How can a small antibody domain grip a mostly helical surface where greasy side chains lie among acidic and polar ones? It has to cover methionines and valines while giving their polar neighbours either partners or access to water. That is the problem at this site on ClpS, the ATP-dependent Clp protease adaptor protein from an unclassified Synechocystis. All structures here are models, and every effect on binding is predicted by scoring them rather than measured.

Target sequence: MATEVLNKPSNSTIRKHAPRYRVLLHNDDFNSMEHVVQTLIQTVAGMTQPQAVDIMMEAHVNGMSLVITCELEHAEFYCETLRSHGLSSTIEPDE

Starting nanobody: EVQLVESGGGLVQAGGSLRLSCVASGITFRRAVAAWYRQPPGNERDWVATIFDDDSIMADSVKGRFTVSRDNAKNTLYLQMNSLEPEDTATYYCWDFDYQIWGQGTLVTVSS

A model of the two together, with the target as the first chain:
């Protein structure tokens, strides 16, 4: 039989009040690592240098990386801000 | 088999310099992301530097004193450490992000 996890949706899923969105960073070959890292730190509150480096390296190796999961309006703000600094970013529903 | 082997560590006086090497076997350090980390005695591993292609980024605590480079012909990653301080005492590890493997580490001890 399926586990408790399979039969017990998360509280956010059950409530369905505000769907969450993933903010993604995509790989690019045009921005320096310093620029990518500093932009992440400046954009996302509480982002540390090692965290930003990890996000950048993941995007390089796997083509994309998760920056943060949040509500739509915040996700749109983060995505627009990252793009305004020349980075490649998208958002998608957290399903 | 895939291995990373660090070398070049040792005892050095504050203000001195060392160059660490990380030689890869069983893999190629091509344009993949590679990094240096260090673990001070009794502490967690800290990120030191990352290199990709000809670009690099250094932790703020070592910026201006350490540089990272790669020699693809020798399949070797380097960490040049200048103006060493006692706080730089640690075991230094090489990391390859593509294969997600560590080397065995090389101990650097900086005496005052």
């Amino acid at each position: 039989m399926a586990t408790e996890v399979l039969n017990k949706p998360s509280n956010s899923t059950i409530r369905k009040h505000a769907p969450r969105y993933r903010v993604l960073l995509h790989n690019d070959d045009f921005n320096s690592m310093e620029h990518v890292v500093q932009t992440l730190i400046q954009t996302v509150a509480g982002m540390t240098q090692p965290q930003a480096v990890d996000i950048m390296m993941e995007a390089h190796v796997n083509g994309m990386s998760l920056v943060i999961t949040c509500e739509l309006e915040h996700a749109e703000f983060y995505c627009e801000t990252l793009r305004s600094h020349g980075l490649s970013s998208t958002i998608e529903p957290d399903e | 088999e895939v291995q990373l082997v660090e070398s070049g560590g040792g005892l050095v006086q504050a203000g001195g310099s060392l160059r660490l090497s990380c030689v890869a076997s069983g893999i190629t350090f091509r344009r993949a992301v590679a990094a240096w980390y260090r673990q001070p005695p009794g502490n967690e591993r800290d990120w030191v530097a990352t290199i990709f292609d000809d670009d690099s980024i250094m932790a703020d605590s070592v910026k201006g004193r350490f540089t990272v480079s790669r020699d693809n012909a020798k399949n070797t990653l380097y960490l040049q450490m200048n103006s060493l301080e006692p706080e730089d005492t640690a075991t230094y590890y090489c990391w390859d992000f593509d294969y997600q493997i560590w080397g065995q580490g090389t101990l650097v001890t900086v005496s005052s």

Residues are numbered sequentially along each chain, not by an antibody scheme. Each design mutates the template, meaning the best nanobody so far, initially the starting sequence.

## Met58 to Trp

What happens when Met58, in the binder's CDR2 loop, becomes Trp?

Predicted affinity decreases, and the template keeps Met58. Both residues make a backbone hydrogen bond to the target's Gln49. That bond needs no particular side chain, and the bulky indole ring finds no additional partner, although the contacts do not show why it costs something.

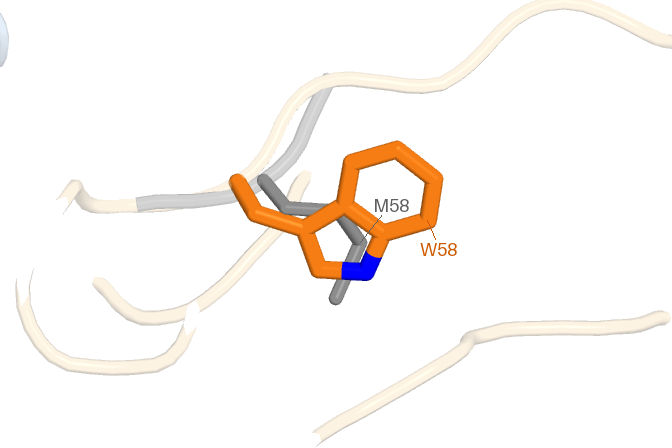
Met58 to Trp, with the old side chain gray and the new one orange; target residues, blue in these close-ups, are too distant to appear here. Throughout, dashed lines are the polar contacts of just the one model drawn; the text counts only contacts that most of the models share.

## Ile51 to Leu

Does changing Ile51 to Leu, its isomer, matter in CDR2?

The design scores below the template, so Ile51 stays. Either side chain only grazes the target's Met33, which leaves the difference unexplained. Isoleucine branches closer to the backbone than leucine does, and that shape may support the loop better.

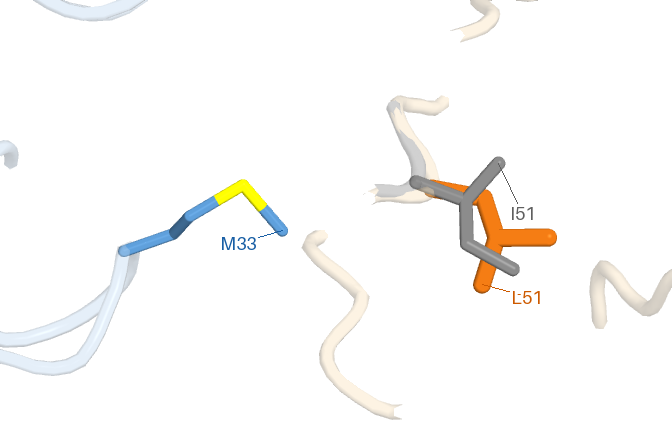
Ile51 to Leu, beside the target's Met33.

## Ser56 to Gly

How does CDR2 respond to mutating Ser56 to Gly?

The modelled interface deteriorates sharply, and Ser56 is retained. Serine makes only glancing contact with the target's Met33, yet the glycine design cannot be placed reliably on ClpS. Glycine allows the backbone more freedom, so a loosened loop is one possible cause.

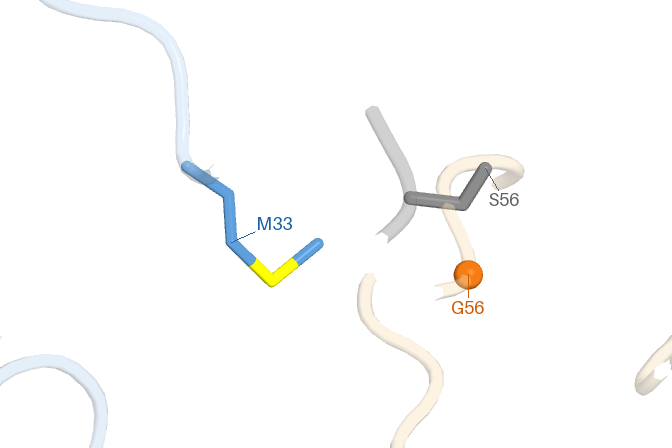
Ser56 to Gly, with the target's Met33.

## Asp55 to Glu and Asp98 to Gln

What follows from combining Asp55 to Glu in CDR2 with Asp98 to Gln in CDR3?

Predicted affinity is far lower, and neither mutation is kept. In the template, Asp55 rests against the target's Ser32 and Met33 and hydrogen-bonds to the latter's backbone, while Asp98 just brushes the target's Val61. The new design has no dependable binding geometry. Glutamate's extra carbon might misplace the hydrogen-bond acceptor, but either mutation could be responsible.

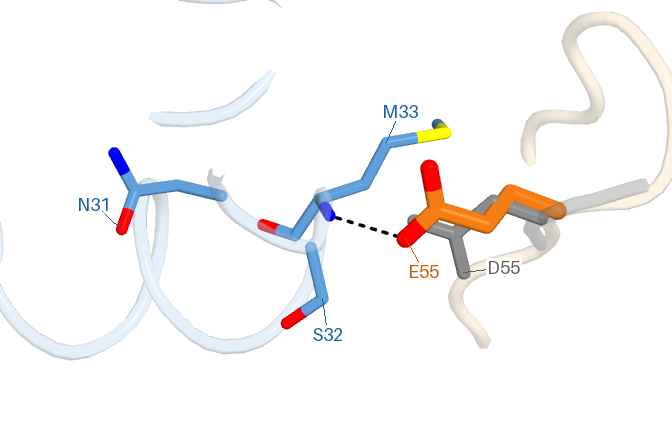
Asp55 to Glu, with the target's Asn31, Ser32 and Met33.

## Phe52 to Lys and Phe97 to Trp

What if Phe52 to Lys in CDR2 is paired with Phe97 to Trp in CDR3?

This design is predicted to bind better and becomes the template. Lys52 preserves phenylalanine's contacts with the target's Met33 and His60 and adds a salt bridge to its Asp29. Lysine can suit such a mixed patch because its charge sits at the end of a long hydrocarbon stem. Trp97 covers the target's Met57 and Val61, as phenylalanine does, but with a broader ring system. The gain belongs to the pair, since neither mutation is made alone.

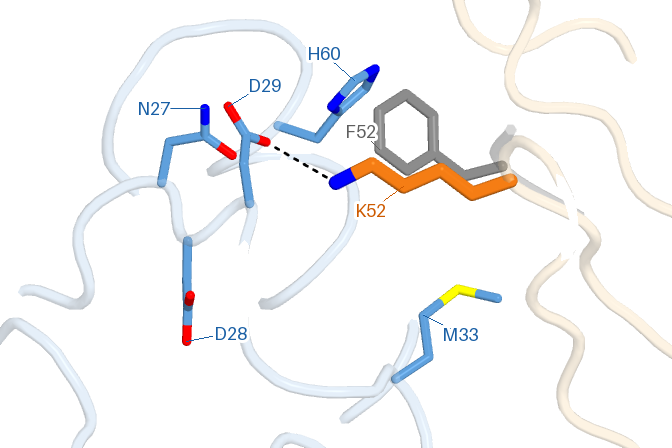
Phe52 to Lys, with target residues including Asp29, Met33 and His60.

## Val33 to Ser

What does mutating the binder's Val33 to Ser do in CDR1?

Predicted affinity increases, and Ser33 joins the template. Valine lies against the target's Met57 and His60, whereas serine hydrogen-bonds to that histidine. The binder's Ile57 also gains contact with the target's Val53. A small hydroxyl plausibly suits histidine's ring nitrogens better than valine's methyl groups do.

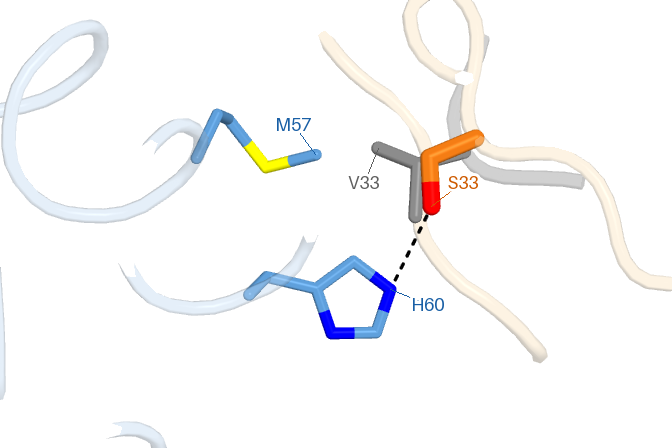
Val33 to Ser, beside the target's Met57 and His60.

## Asp55 to Thr

How does the binder fare with Asp55 to Thr, which puts a neutral hydroxyl in place of a carboxylate?

It scores far below the template, which keeps Asp55. Aspartate's hydrogen bond to the target's Met33 backbone disappears, and the nanobody repositions, bringing Thr55 against the target's Met57 and Val61. The binder's Met58 and Asp60 lose their hydrogen bonds to the target's Gln49, and its Ile57 leaves the target's Glu34. Aspartate thus appears to help hold the whole interface in register.

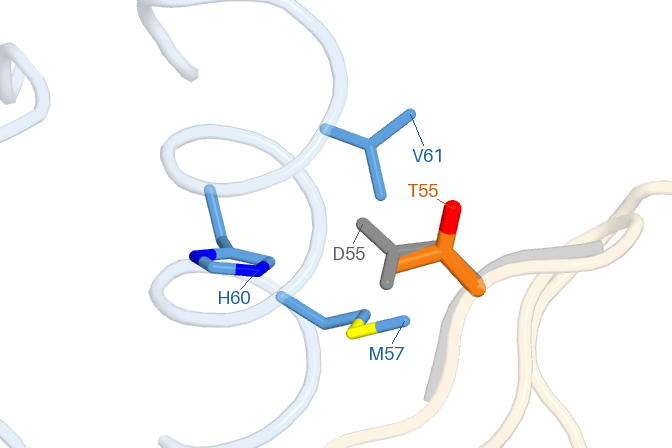
Asp55 to Thr, with the old binder laid onto the new pose near the target's Met57, His60 and Val61.

## Trp97 to Ile

What is the effect of Trp97 to Ile in CDR3?

Predicted affinity is lower, so Trp97 remains. In the current template, tryptophan spans the target's Asp54, Met57 and Val61; isoleucine reaches only Met57. The binder's Trp47 and Ile57 also lose contact with the target's Pro50 and Val53, respectively. Its Lys52 regains the salt bridge to the target's Asp29, absent from this template, without making up the loss. Broad coverage of this helix seems to matter beyond hydrophobicity alone.

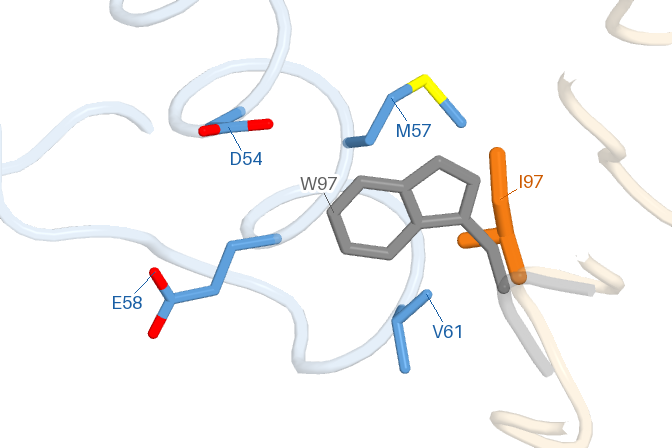
Trp97 to Ile, with the target's Asp54, Met57, Glu58 and Val61.

## Asp55 to His

What comes of placing a polar ring in CDR2 through Asp55 to His?

The modelled interface deteriorates, and the template is unchanged. Histidine only skims the target's Met33 and lacks aspartate's bond to its backbone. The binder's Tyr37 gains a hydrogen bond to the target's Asp54, and its Thr50 meets the target's Val53. However, binder residues Ile57 and Lys63 part from the target's Glu34, and Met58 from the target's Gln49. As with threonine, losing the local bond seems to unsettle more distant contacts.

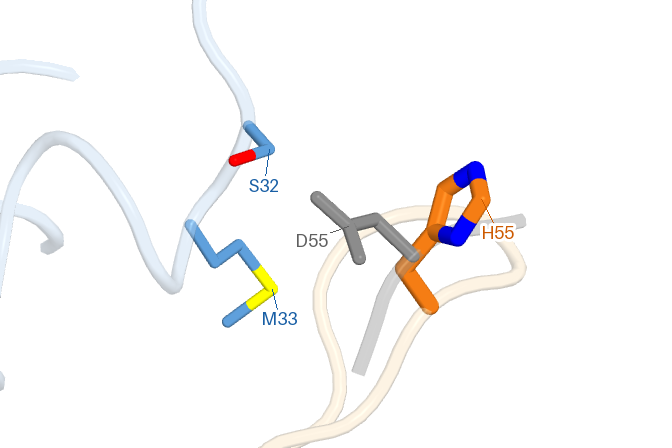
Asp55 to His, near the target's Ser32 and Met33.

## Asp98 to Glu

How does Asp98 to Glu, which lengthens a CDR3 side chain without altering its charge, affect the design?

It is predicted to bind worse, and Asp98 stays. Aspartate lightly touches the target's Val61, while glutamate finds no lasting partner. The nanobody shifts, and its Lys63 loses a salt bridge to the target's Glu34. The effect may be indirect, through the shape of CDR3.

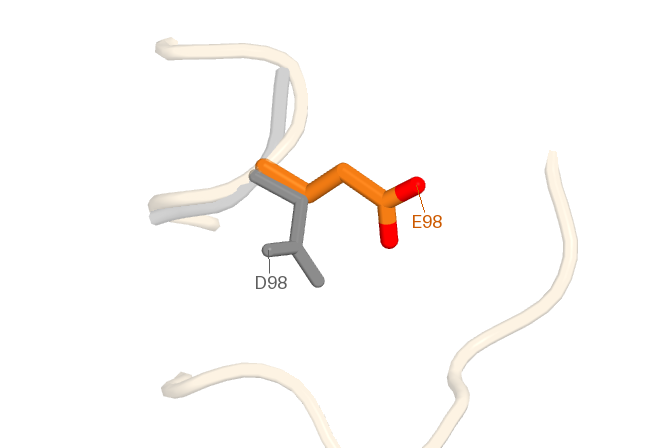
Asp98 to Glu, with the old binder laid onto the new pose and no target residue near enough to draw.

## Asp55 to Gly and Trp97 to Leu

What results when Asp55 to Gly accompanies Trp97 to Leu?

Predicted affinity decreases steeply, and both mutations are dropped. The design has no trustworthy placement on the target. Glycine lacks the carboxylate that bonds to the target's Met33 backbone, and leucine lacks the rings that cover its Asp54, Met57 and Val61. Both losses probably contribute, but their shares cannot be separated.

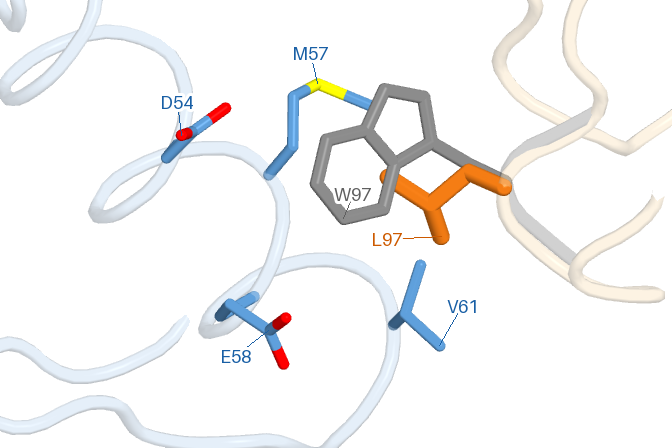
Trp97 to Leu, with the variant laid onto the earlier pose beside the target's Asp54, Met57, Glu58 and Val61.

## Trp97 to Phe and Gln100 to Asn

Where does a design with both Trp97 to Phe and Gln100 to Asn in CDR3 stand?

It scores far below the template and is set aside. The nanobody moves, and phenylalanine holds the target's Met57 but not its Asp54 or Val61. The binder's Ile57 also loses the target's Val53. Neither amide at binder position 100 engages ClpS consistently, so the smaller ring is the likelier cause, though Asn100 cannot be excluded.

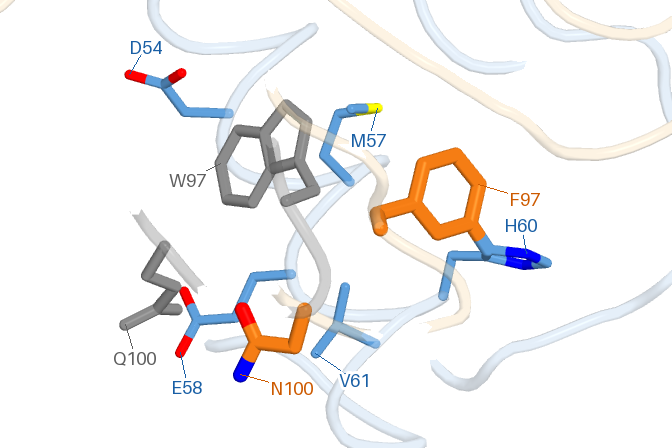
Trp97 to Phe and Gln100 to Asn, with target residues including Asp54, Met57 and Val61.

## Ile51 to Ala

What does shortening the binder's Ile51 to Ala do?

The modelled interface deteriorates greatly, so Ile51 is kept. Although isoleucine hardly meets the target's Met33, the alanine design yields no reliable arrangement of the complex. Together with the leucine result, this suggests that isoleucine's bulk and shape support CDR2 from within the nanobody.

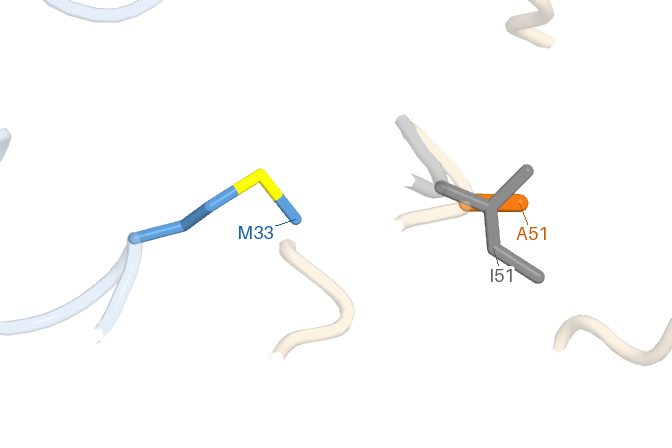
Ile51 to Ala, with the variant laid onto the earlier pose near the target's Met33.

## Gln100 to Lys

What changes when Gln100 to Lys adds a positive charge to CDR3?

Predicted affinity is higher, and Lys100 enters the template. Glutamine has no stable partner on ClpS, whereas lysine forms a salt bridge with the target's Glu58. Its reach and charge probably let it use an acidic group that neither glutamine nor asparagine holds.

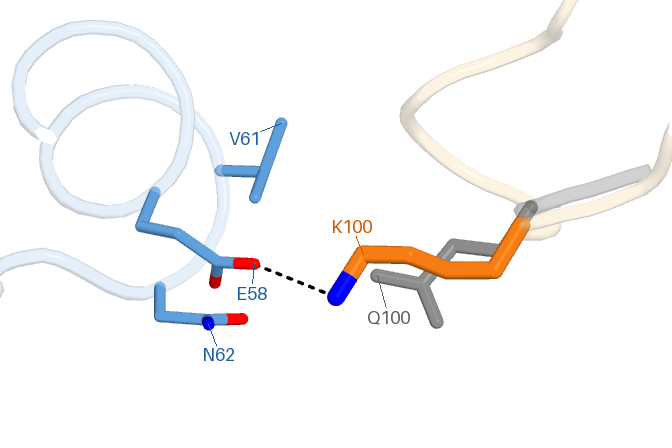
Gln100 to Lys, with the target's Glu58, Val61 and Asn62.

## Lys52 to Ile and Ile57 to Phe

How do Lys52 to Ile and Ile57 to Phe act together in CDR2?

The design is predicted to bind far worse, and neither mutation carries forward. Ile52 still meets the target's Met33, Met57 and His60, and Phe57 still meets its Met33, Glu34 and Val37. The losses lie nearby: the binder's Ser33 and Asp55 give up their hydrogen bonds to the target's His60 and Met33 backbone, and its Thr50 leaves that methionine. The new shapes may displace their neighbours, though neither mutation can be singled out.

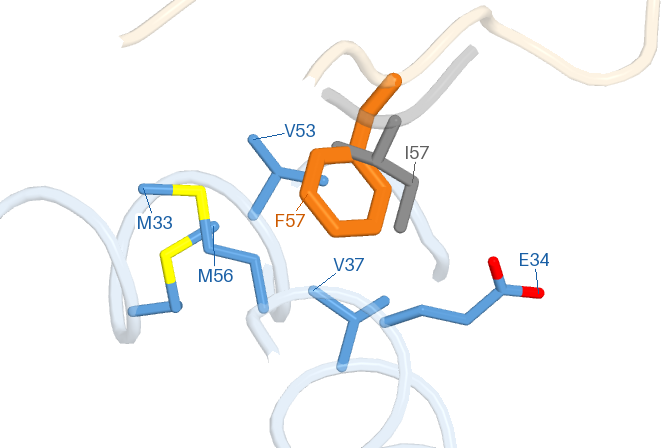
Ile57 to Phe, with target residues including Met33, Glu34 and Val37.

## Thr50 to Arg

What is the consequence of Thr50 to Arg in CDR2?

Predicted affinity is much lower, and Thr50 remains. Threonine nestles against the target's Met33 and Met57, while the arginine design cannot be positioned with any certainty. A long, charged side chain probably fits poorly against these methionines, despite the acidic residues elsewhere in the site.

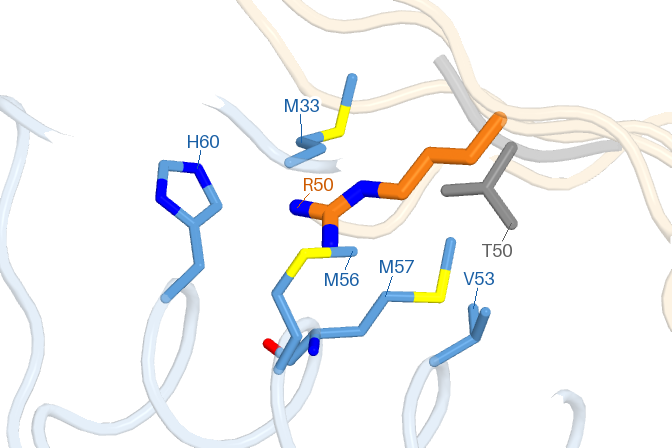
Thr50 to Arg, with the target's Met33, Val53, Met56, Met57 and His60.

## Trp97 to Leu

What does Trp97 to Leu do on its own?

The design scores far below the template, which retains Trp97. Tryptophan now lies across the target's Asp54, Met57, Glu58 and Val61, but leucine touches only Met57. The binder also loses the salt bridge from Lys100 to the target's Glu58, and the contact from Thr50 to the target's Met33. As with isoleucine, a smaller hydrophobe seems unable to cover the helix and sustain the surrounding contacts.

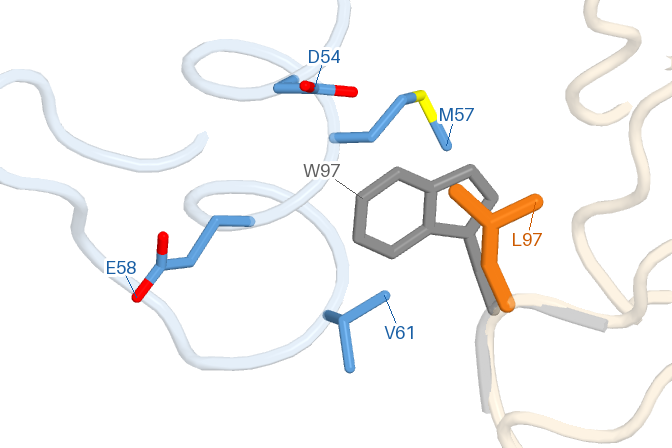
Trp97 to Leu, beside the target's Asp54, Met57, Glu58 and Val61.

## What the predictions favor

The best design carries Val33 to Ser, Phe52 to Lys, Phe97 to Trp and Gln100 to Lys. It is predicted to bind far better than the starting nanobody, and its interface is modelled with confidence.

Its sequence: EVQLVESGGGLVQAGGSLRLSCVASGITFRRASAAWYRQPPGNERDWVATIKDDDSIMADSVKGRFTVSRDNAKNTLYLQMNSLEPEDTATYYCWDWDYKIWGQGTLVTVSS

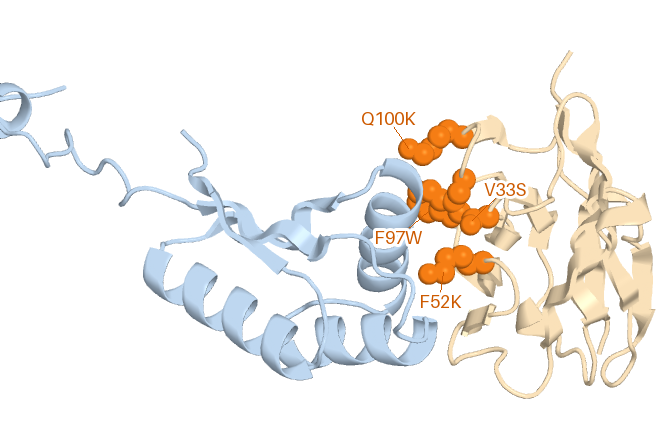
The whole final complex, with the target pale blue, the binder pale orange and the side chains that differ from the start as orange spheres.

The predictions favor close coverage of the target's Met33 and Met57, surrounded by well-placed polar bonds. At binder position 97, they prefer a broad tryptophan spanning the target helix from Asp54 to Val61. In CDR2, compact Thr50 and long, flexible Lys52 meet both methionines, while hydrophobic Ile57 covers the target's Met33, Glu34 and Val37. Lys52 is never tested alone, and its salt bridge to the target's Asp29 is absent from the final model.

The favored polar partners are Asp55 for the target's Met33 backbone, a small hydroxyl at binder position 33 for the target's His60, and a positive charge at position 100 for the target's Glu58. The framework contributes too: Trp47 lies against the target's Gln49, Pro50 and Val53, while Tyr37, Asp60 and Lys63 pair with the target's Asp54, Gln49 and Glu34, respectively.

On the binder, the predictions argue against shrinking Trp97, replacing Asp55, or putting arginine at position 50 or tryptophan at 58. They also favor preserving Ile51, Ser56 and Asp98, which scarcely reach ClpS but may shape the loops that do.